Point mutations in a minibinder against a Croceimicrobium OmpA family protein

The target is an OmpA family protein from Croceimicrobium.

Target sequence: MLVFFEFDSHRIQTLEAQRLFEWLDDNGNRNAQLYVLEAHADNTGPTEYNDALKLKRAETVKDFLMRQGISGRKIVIRPESEIQEQTKPDFLYRRVRIILQ

Starting binder sequence: MKELIEKLMELLSLAAEAQKNADDEKAQKKIVKEFKKIVKEFLKALNEAEDVSEEEKEILRDDLKNIVKFFRKTVKRAKARRRARQ

Folding the sequences together gives this model.
């Protein structure tokens, strides 16, 4: 599942929070063994700022999942550098991907 | 990949518009028609994409399925709200 963010923000908007909540209740998504969070950043700012924003976005999604009862031990934040992406426009990067394992 | 993500975000924007205009049946019909149009355009673009691996295409199909399901629930809730007001 993709969780989208506004430009320069790490807050989950109300619509996305509702969509993520409903997704957790569907198809056994609440019962996964592992939740891998892959964060993407806007590529329009300094690299250090973008790296911090990526981490904040991933941490915000993790906190949301934990508030919904998902164990923090089941949630892993994976660095973006482990995925192939670097040349894409910045609005493609305003997201966190949740991968169930 | 840019075009595909843009279409997914446009579909979510239509879901937001459907929530905002829950009481307007004419707006709901127009939003549903546009949503279906964008879904068709997404699937065509996904099939024609040469810079997207088959693994990535499957991820995008799953995201589309989630968005379509969310949109259908949104429209259903709007219809139920209008019927409760009658």
């Amino acid at each position: 599942m993709l969780v989208f963010f506004e430009f320069d923000s790490h807050r989950i908007q109300t619509l996305e929070a509702q969509r993520l909540f409903e997704w957790l209740d569907d198809n056994g998504n609440r019962n996964a063994q592992l939740y891998v969070l892959e964060a993407h950043a806007d590529n329009t700012g300094p690299t250090e700022y973008n790296d911090a924003l990526k981490l904040k976005r991933a941490e915000t999604v993790k906190d949301f999942l934990m508030r919904q009862g998902i164990s923090g031990r089941k949630i892993v934040i994976r660095p973006e550098s482990e995925i192939q992406e670097q040349t894409k426009p910045d609005f493609l990067y305003r997201r966190v991907r949740i991968i169930l394992q | 990949m840019k075009e595909l993500i843009e279409k997914l975000m446009e579909l979510l924007s239509l879901a937001a518009e459907a929530q905002k205009n829950a009481d307007d049946e004419k707006a709901q019909k127009k939003i549903v028609k546009e949503f279906k149009k964008i879904v068709k355009e997404f699937l065509k673009a996904l099939n024609e994409a040469e810079d997207v691996s088959e693994e990535e295409k499957e991820i995008l199909r799953d995201d589309l399925k989630n968005i379509v399901k969310f949109f259908r629930k949104t429209v259903k809730r709007a219809k139920a709200r209008r019927r409760a007001r009658q």

All structures and effects described here are computed predictions of the binding interface, not measurements.

Trial 1. D63→F replaces a small acidic residue in binder helix 3 with an aromatic ring. The starting design has no reliably modelled position on the target, so D63 has no assignable contacts. The mutation is predicted to weaken binding. The placement stays uncertain, leaving no contacts to explain the loss, and D63 is retained.

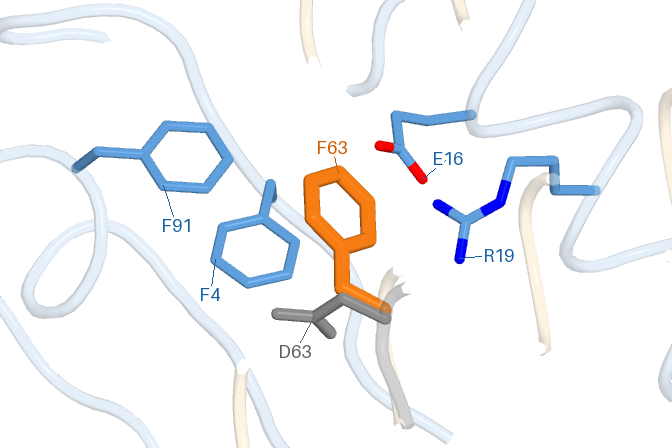
D63→F near target F4, E16, R19 and F91, with the old binder laid onto the new pose, the old side chain in gray, the new one in orange and target residues in blue. Dashes in these pictures mark polar contacts in a single prediction; the text goes by what most predictions agree on, which may be fewer bonds.

Trial 2. E6→Y + F70→L puts an aromatic residue in binder helix 1 and removes one from helix 3. Neither original residue has known partners. The pair is predicted to be deleterious and is dropped. The complex remains ill defined, and the effects of the mutations cannot be separated.

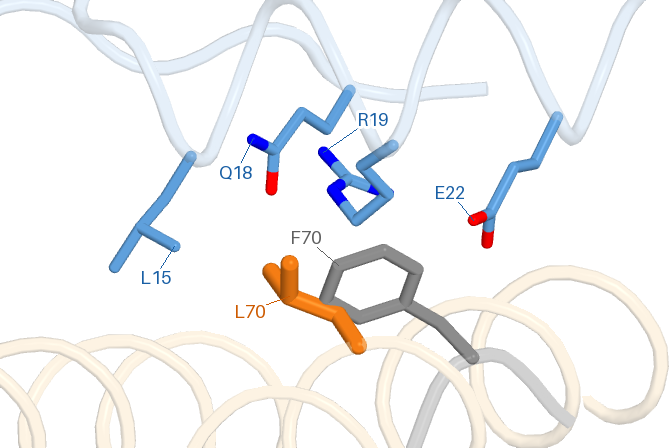
F70→L with target L15, Q18, R19 and E22.

Trial 3. L12→V shortens a hydrophobic side chain in binder helix 1 whose contacts are unresolved. The predicted effect is neutral, and L12 stays. With the binder still not reliably placed, the result says little about the size this position prefers.

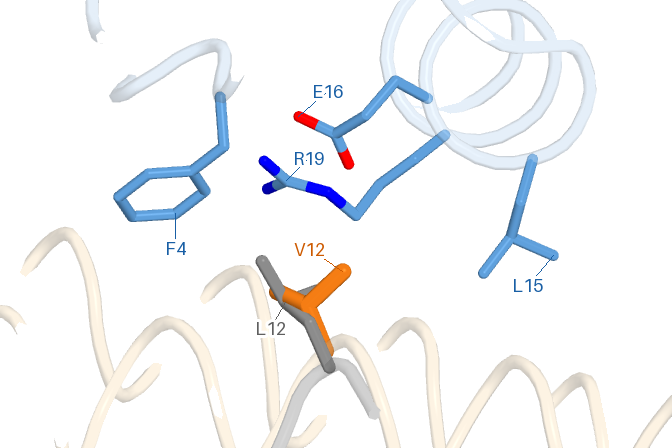
L12→V with target F4, L15, E16 and R19.

Trial 4. K2→W + D63→L exchanges charged residues in binder helices 1 and 3, both without established contacts, for hydrophobic ones. Predicted binding weakens, and neither is kept. No dependable interface appears. A hydrophobic residue at 63 again accompanies a loss, although W2 could also be responsible.

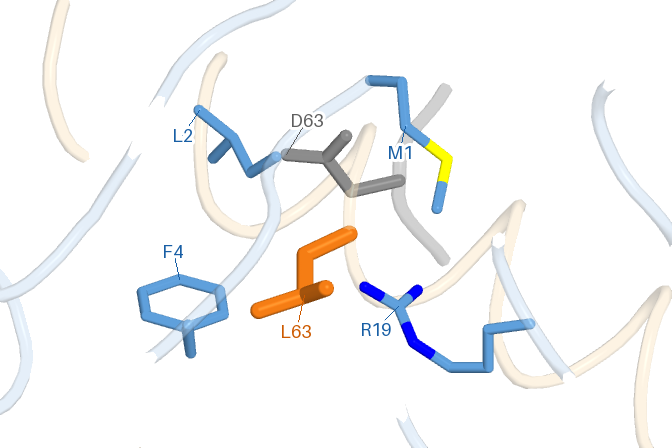
D63→L with target M1, L2, F4 and R19.

Trial 5. E6→M + Q19→L makes binder helix 1 less polar at two positions whose partners are unknown. This combination is predicted to be deleterious and is discarded. The added hydrophobic surface does not settle the binder on the target, and there are no contacts from which to infer a cause.

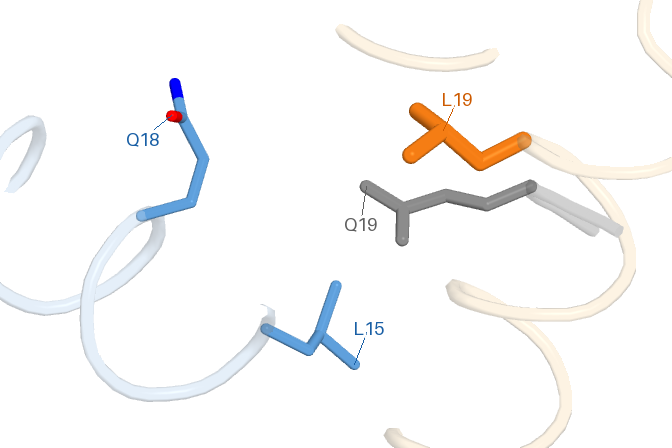
Q19→L with target L15 and Q18.

Trial 6. M1→L swaps the binder's N-terminal methionine, which has no defined contacts, for a branched residue of similar size. Predicted binding is essentially unchanged. The placement is still uncertain after this conservative substitution, and it is not adopted.

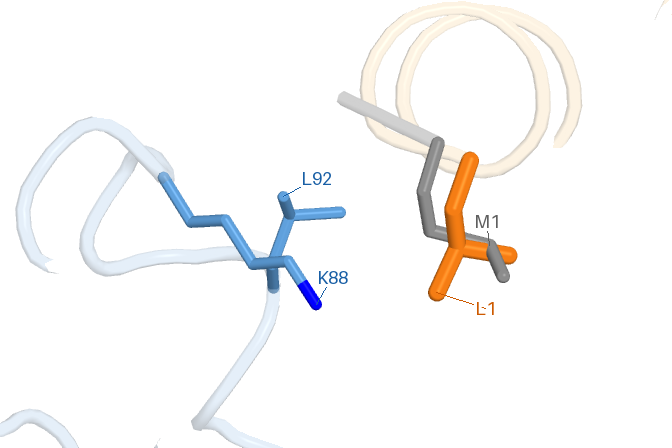
Binder M1→L with target K88 and L92.

Trial 7. E6→H replaces a glutamate of unresolved role in binder helix 1 with an imidazole ring. The mutation is predicted to be neutral. H6 grazes target F91 and L92, but such marginal contact apparently adds little, so E6 is retained.

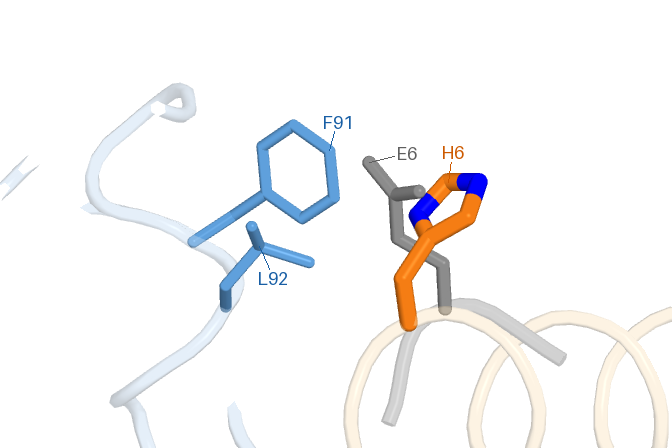
E6→H with target F91 and L92.

Trial 8. R77→L removes a positive charge from the later part of binder helix 3, where no contacts can yet be assigned. It is predicted to weaken binding. The model gives no trustworthy interface to show why, and the starting design remains the best design so far.

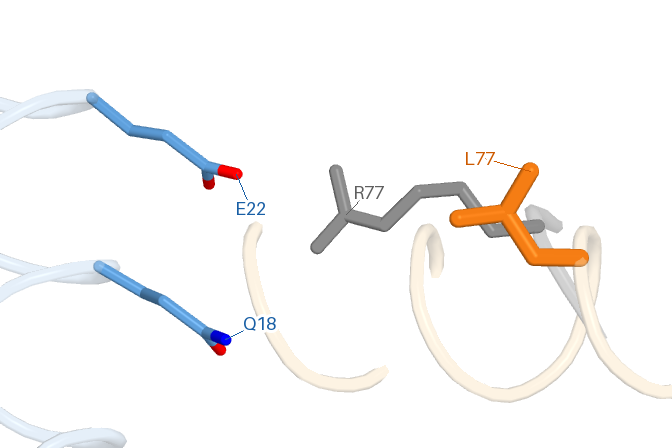
R77→L with target Q18 and E22.

Trial 9. D63→E lengthens the acidic side chain in binder helix 3 by one methylene group, starting from an aspartate with no resolved partners. The mutation is predicted to strengthen binding and gives a new best design so far. The binder now has a defined position. E63 lies against target M1 and L2, hydrogen bonds to the backbone of L2 and forms a salt bridge with target R19. The extra length probably lets the carboxylate reach both the strand backbone and the arginine on the neighbouring helix.

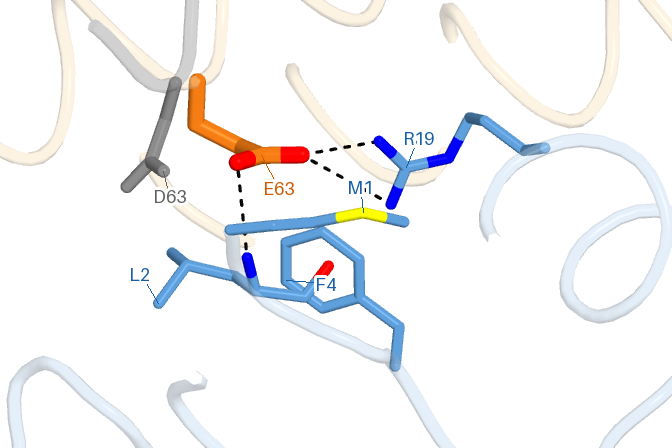
D63→E with target M1, L2, F4 and R19.

Trial 10. Q19→L + Q28→H is made on the design carrying E63. Binder Q19, in helix 1, hydrogen bonds to target Q18, while Q28, in helix 2, has no consistent partner. The predicted effect is deleterious, and both glutamines stay. L19 only brushes target L15 and Q18, and H28 remains out of contact. Losing the hydrogen bond with little packing in return is a plausible cause, though an indirect effect of H28 is not excluded.

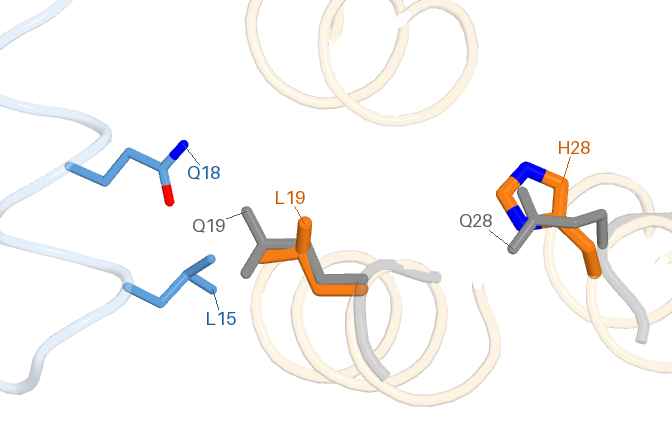
Q19→L + Q28→H with target L15 and Q18.

Trial 11. I59→L + R77→P alters binder helix 3, where I59 rests against target L2 and R97 and R77 forms a salt bridge with target E22. Together they are predicted to weaken binding severely and are rejected. The binder loses its defined position. Proline cannot keep the salt bridge and, lacking a backbone NH, tends to disrupt helices. That makes it the likelier cause, but L59 is not tested alone.

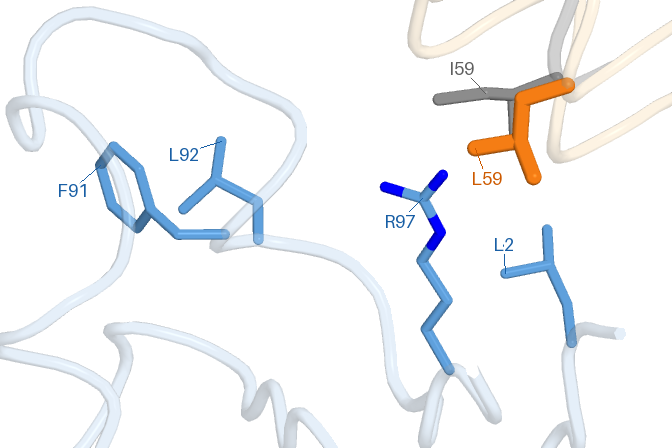
I59→L with target L2, F91, L92 and R97.

Trial 12. A22→P + E63→D puts proline at a binder loop position with no lasting target contact and shortens the glutamate that engages target M1, L2 and R19. Binding is predicted to weaken, so the pair is not carried forward. The placement becomes uncertain again. This fits trial 9, where aspartate and glutamate are compared directly, and suggests that aspartate is too short. P22 may also contribute.

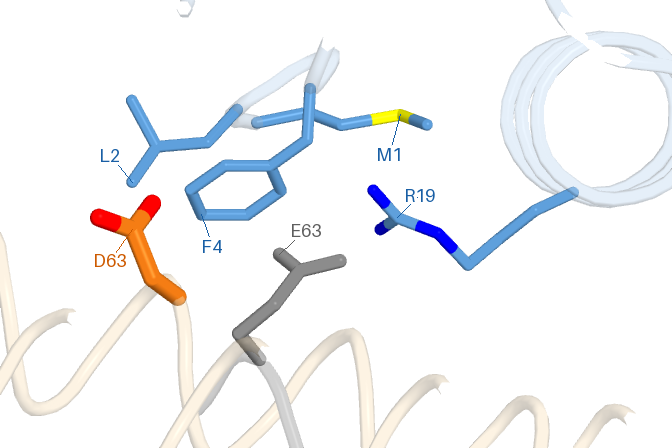
E63→D with target M1, L2, F4 and R19.

Trial 13. L60→V + E63→R shrinks a binder helix 3 residue that lightly contacts target L2 and reverses the charge of the residue bonded to the L2 backbone and R19. The combination is predicted to be strongly deleterious and is dropped. No reliable interface survives. An arginine at 63 would be expected to repel target R19, although the share due to V60 is unknown.

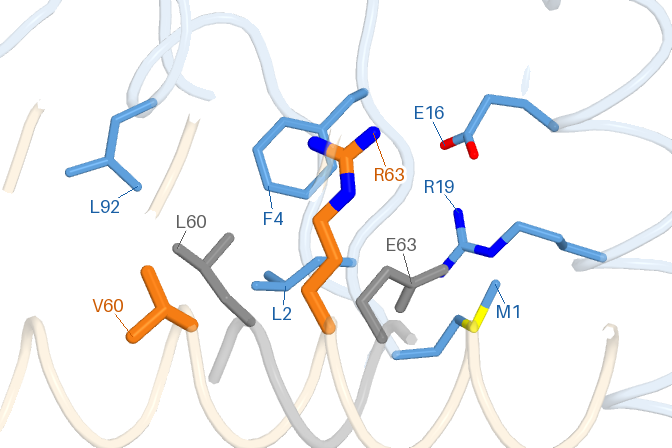
L60→V + E63→R with target M1, L2, F4, E16, R19 and L92.

Trial 14. I59→E + K69→I changes two residues of binder helix 3. I59 contacts target L2 and R97, and K69 lies against target D26 in a salt bridge. The pair is predicted to weaken binding and is not kept. E59 maintains the L2 and R97 contacts and adds a salt bridge with target R95, but I69 scarcely reaches D26, and binder E63 loses contact with target M1. The new ion pair apparently fails to offset these losses, or the cost of placing a charge beside a leucine.

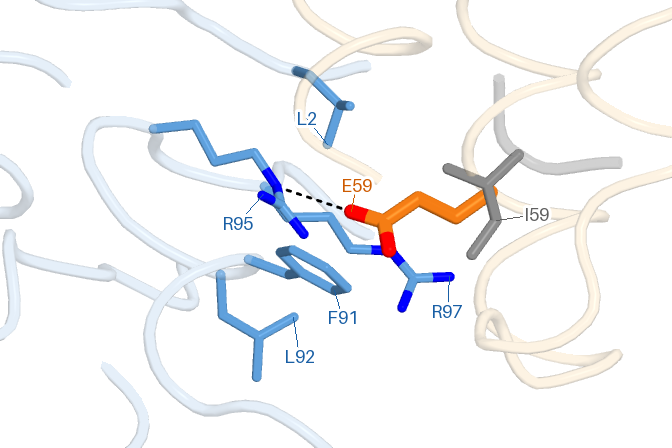
I59→E with target L2, F91, L92, R95 and R97.

Trial 15. I5→S puts a small polar residue in binder helix 1, replacing an isoleucine that sits against target F4 and F91. The mutation is predicted to strengthen binding greatly and joins E63 in the best design so far. S5 hydrogen bonds to target D90 and touches L92. Its neighbours change partners too: binder L8 gains target F91 and L92, binder M9 gains F91, and M9 and L12 lose target F4. Removing the bulky side chain probably lets helix 1 settle against the F91–L92 surface, with the hydroxyl securing it at D90.

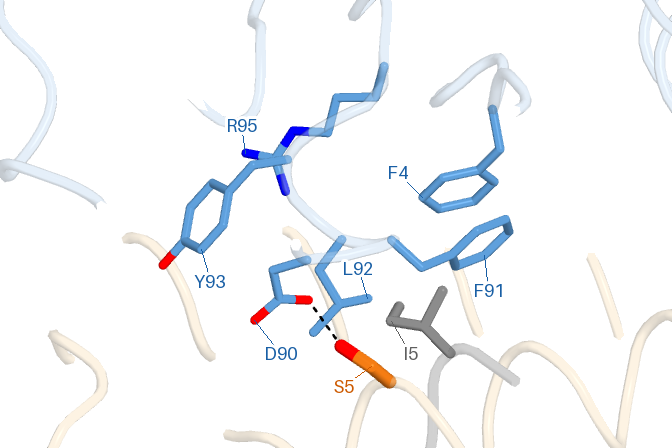
I5→S with target F4, D90, F91, L92, Y93 and R95.

Trial 16. V39→A trims a residue in binder helix 2 that makes no regular contact with the target. The predicted effect is neutral, and V39 is retained. A39 is likewise away from the interface, which probably explains why the change matters so little.

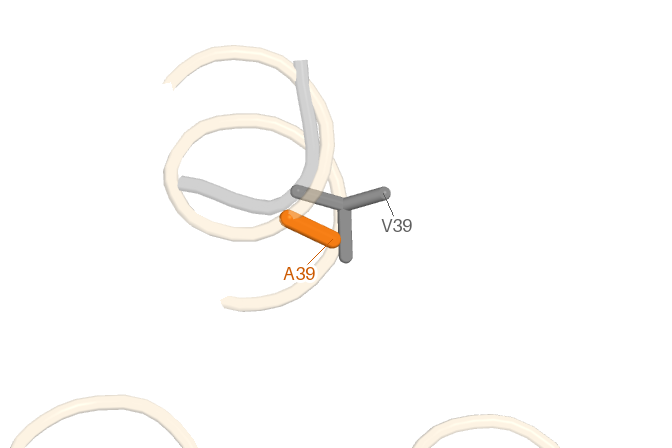
V39→A, with no target residue close enough to be drawn.

Trial 17. M1→S + K73→R changes the binder's N-terminal residue, which lies against target L92 and Y93, and a helix 3 lysine that just reaches target E22 and D26. The pair is predicted to be beneficial, and both mutations enter the best design so far. S1 gives up the methionine's packing but hydrogen bonds to target D90 through its backbone, and binder L4 gains contact with L92. R73 forms salt bridges with E22 and D26, probably because its longer reach and broad guanidinium group suit the neighbouring carboxylates. Either mutation, or both, could account for the gain.

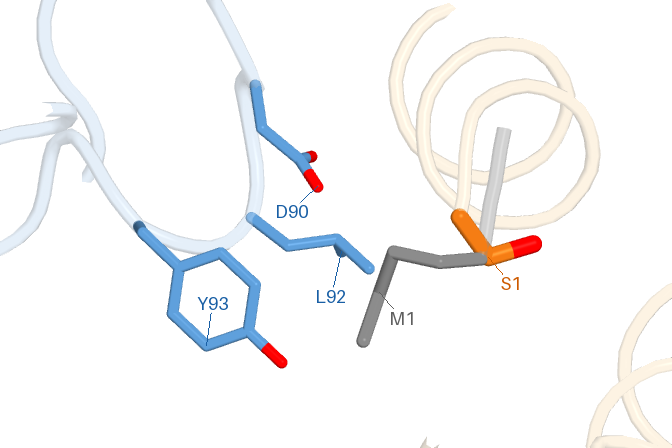
Binder M1→S with target D90, L92 and Y93.

Trial 18. L8→A cuts back a binder helix 1 residue in contact with target F4, F91 and L92. Predicted binding is about the same, and L8 stays. A8 still touches F91 and L92 but not F4. Binder S5 gains contact with F91 and a hydrogen bond to the L92 backbone, while binder L4 loses L92. Small adjustments of the helix appear to compensate for the missing bulk.

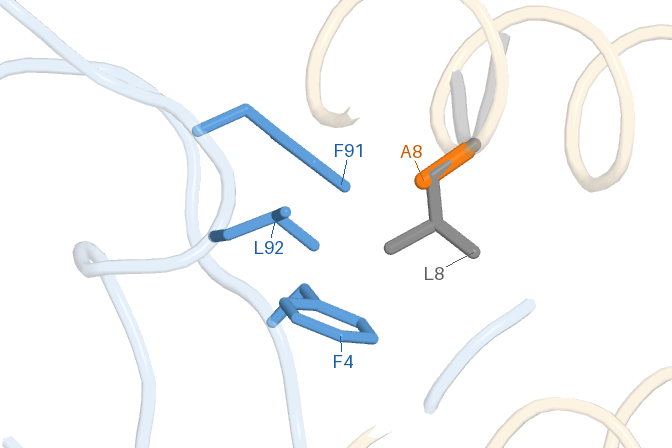
L8→A with target F4, F91 and L92.

Trial 19. E63→M substitutes an uncharged side chain of similar length in binder helix 3. The glutamate lies against target M1, L2 and F4, hydrogen bonds to the L2 backbone and pairs with R19. A large loss of binding is predicted, and E63 is retained. The binder can no longer be placed reliably. Since methionine offers reach and hydrophobic surface but no carboxylate, the polar interactions are probably what make this position so important.

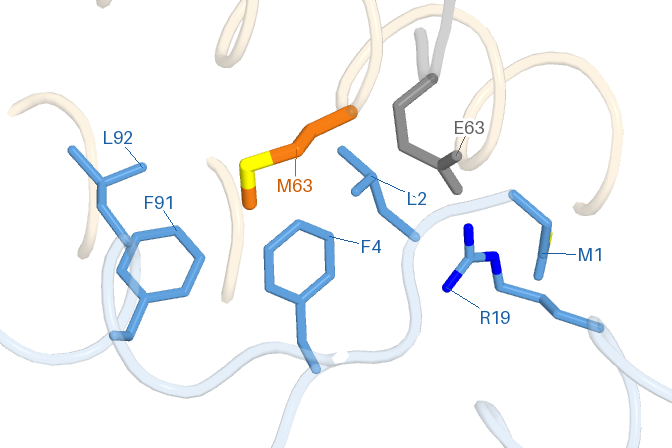
E63→M with target M1, L2, F4, R19, F91 and L92.

The best design overall is that of trial 17, which differs from the start by M1→S + I5→S + D63→E + K73→R. It is predicted to bind far more strongly than the starting design, and its interface is modelled with confidence.

Final binder sequence: SKELSEKLMELLSLAAEAQKNADDEKAQKKIVKEFKKIVKEFLKALNEAEDVSEEEKEILRDELKNIVKFFRRTVKRAKARRRARQ

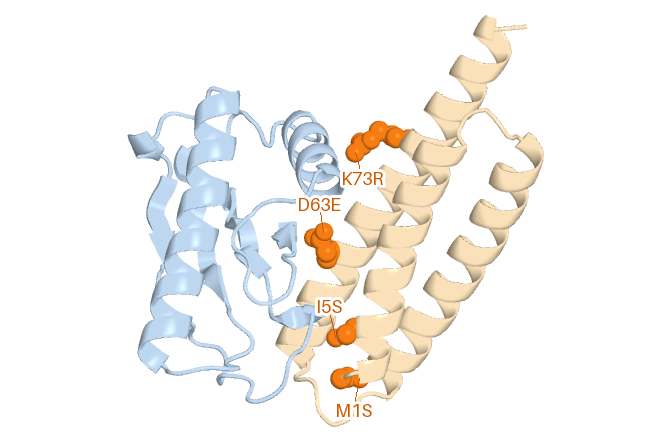
The whole final complex, with the target in pale blue, the binder in pale orange and the side chains that differ from the start as orange spheres.

Above all, the predictions favor a glutamate at binder position 63, where it links the backbone of target L2 to R19. Length and charge both appear necessary, as every design with aspartate, phenylalanine, leucine, methionine or arginine there fares worse than one with glutamate.

Along helix 1, the predictions favor a small hydrogen-bonding residue at position 5, facing target D90, over a bulky isoleucine. Binder L4, L8, M9 and L12 then cover the largely hydrophobic surface around target F4, L15, F91 and L92, and position 8 tolerates alanine. Serine at 1 and glutamine at 19 add hydrogen bonds to target D90 and Q18, though neither is tested alone.

Along helix 3, the favored design matches the target's charges. Binder K69, R73 and R77 face the acidic patch of target E22 and D26, and binder E56 pairs with target R95. Between them, hydrophobic I59 meets target L2 and R97, L60 meets L92, and F70 lies along the helix bearing L15, Q18, R19 and E22. Support for these positions comes mostly from modelled contacts and paired mutations. The predictions argue against losing or shortening the carboxylate at 63, against removing the positive charges that face the acidic patch and, more tentatively, against proline in helix 3.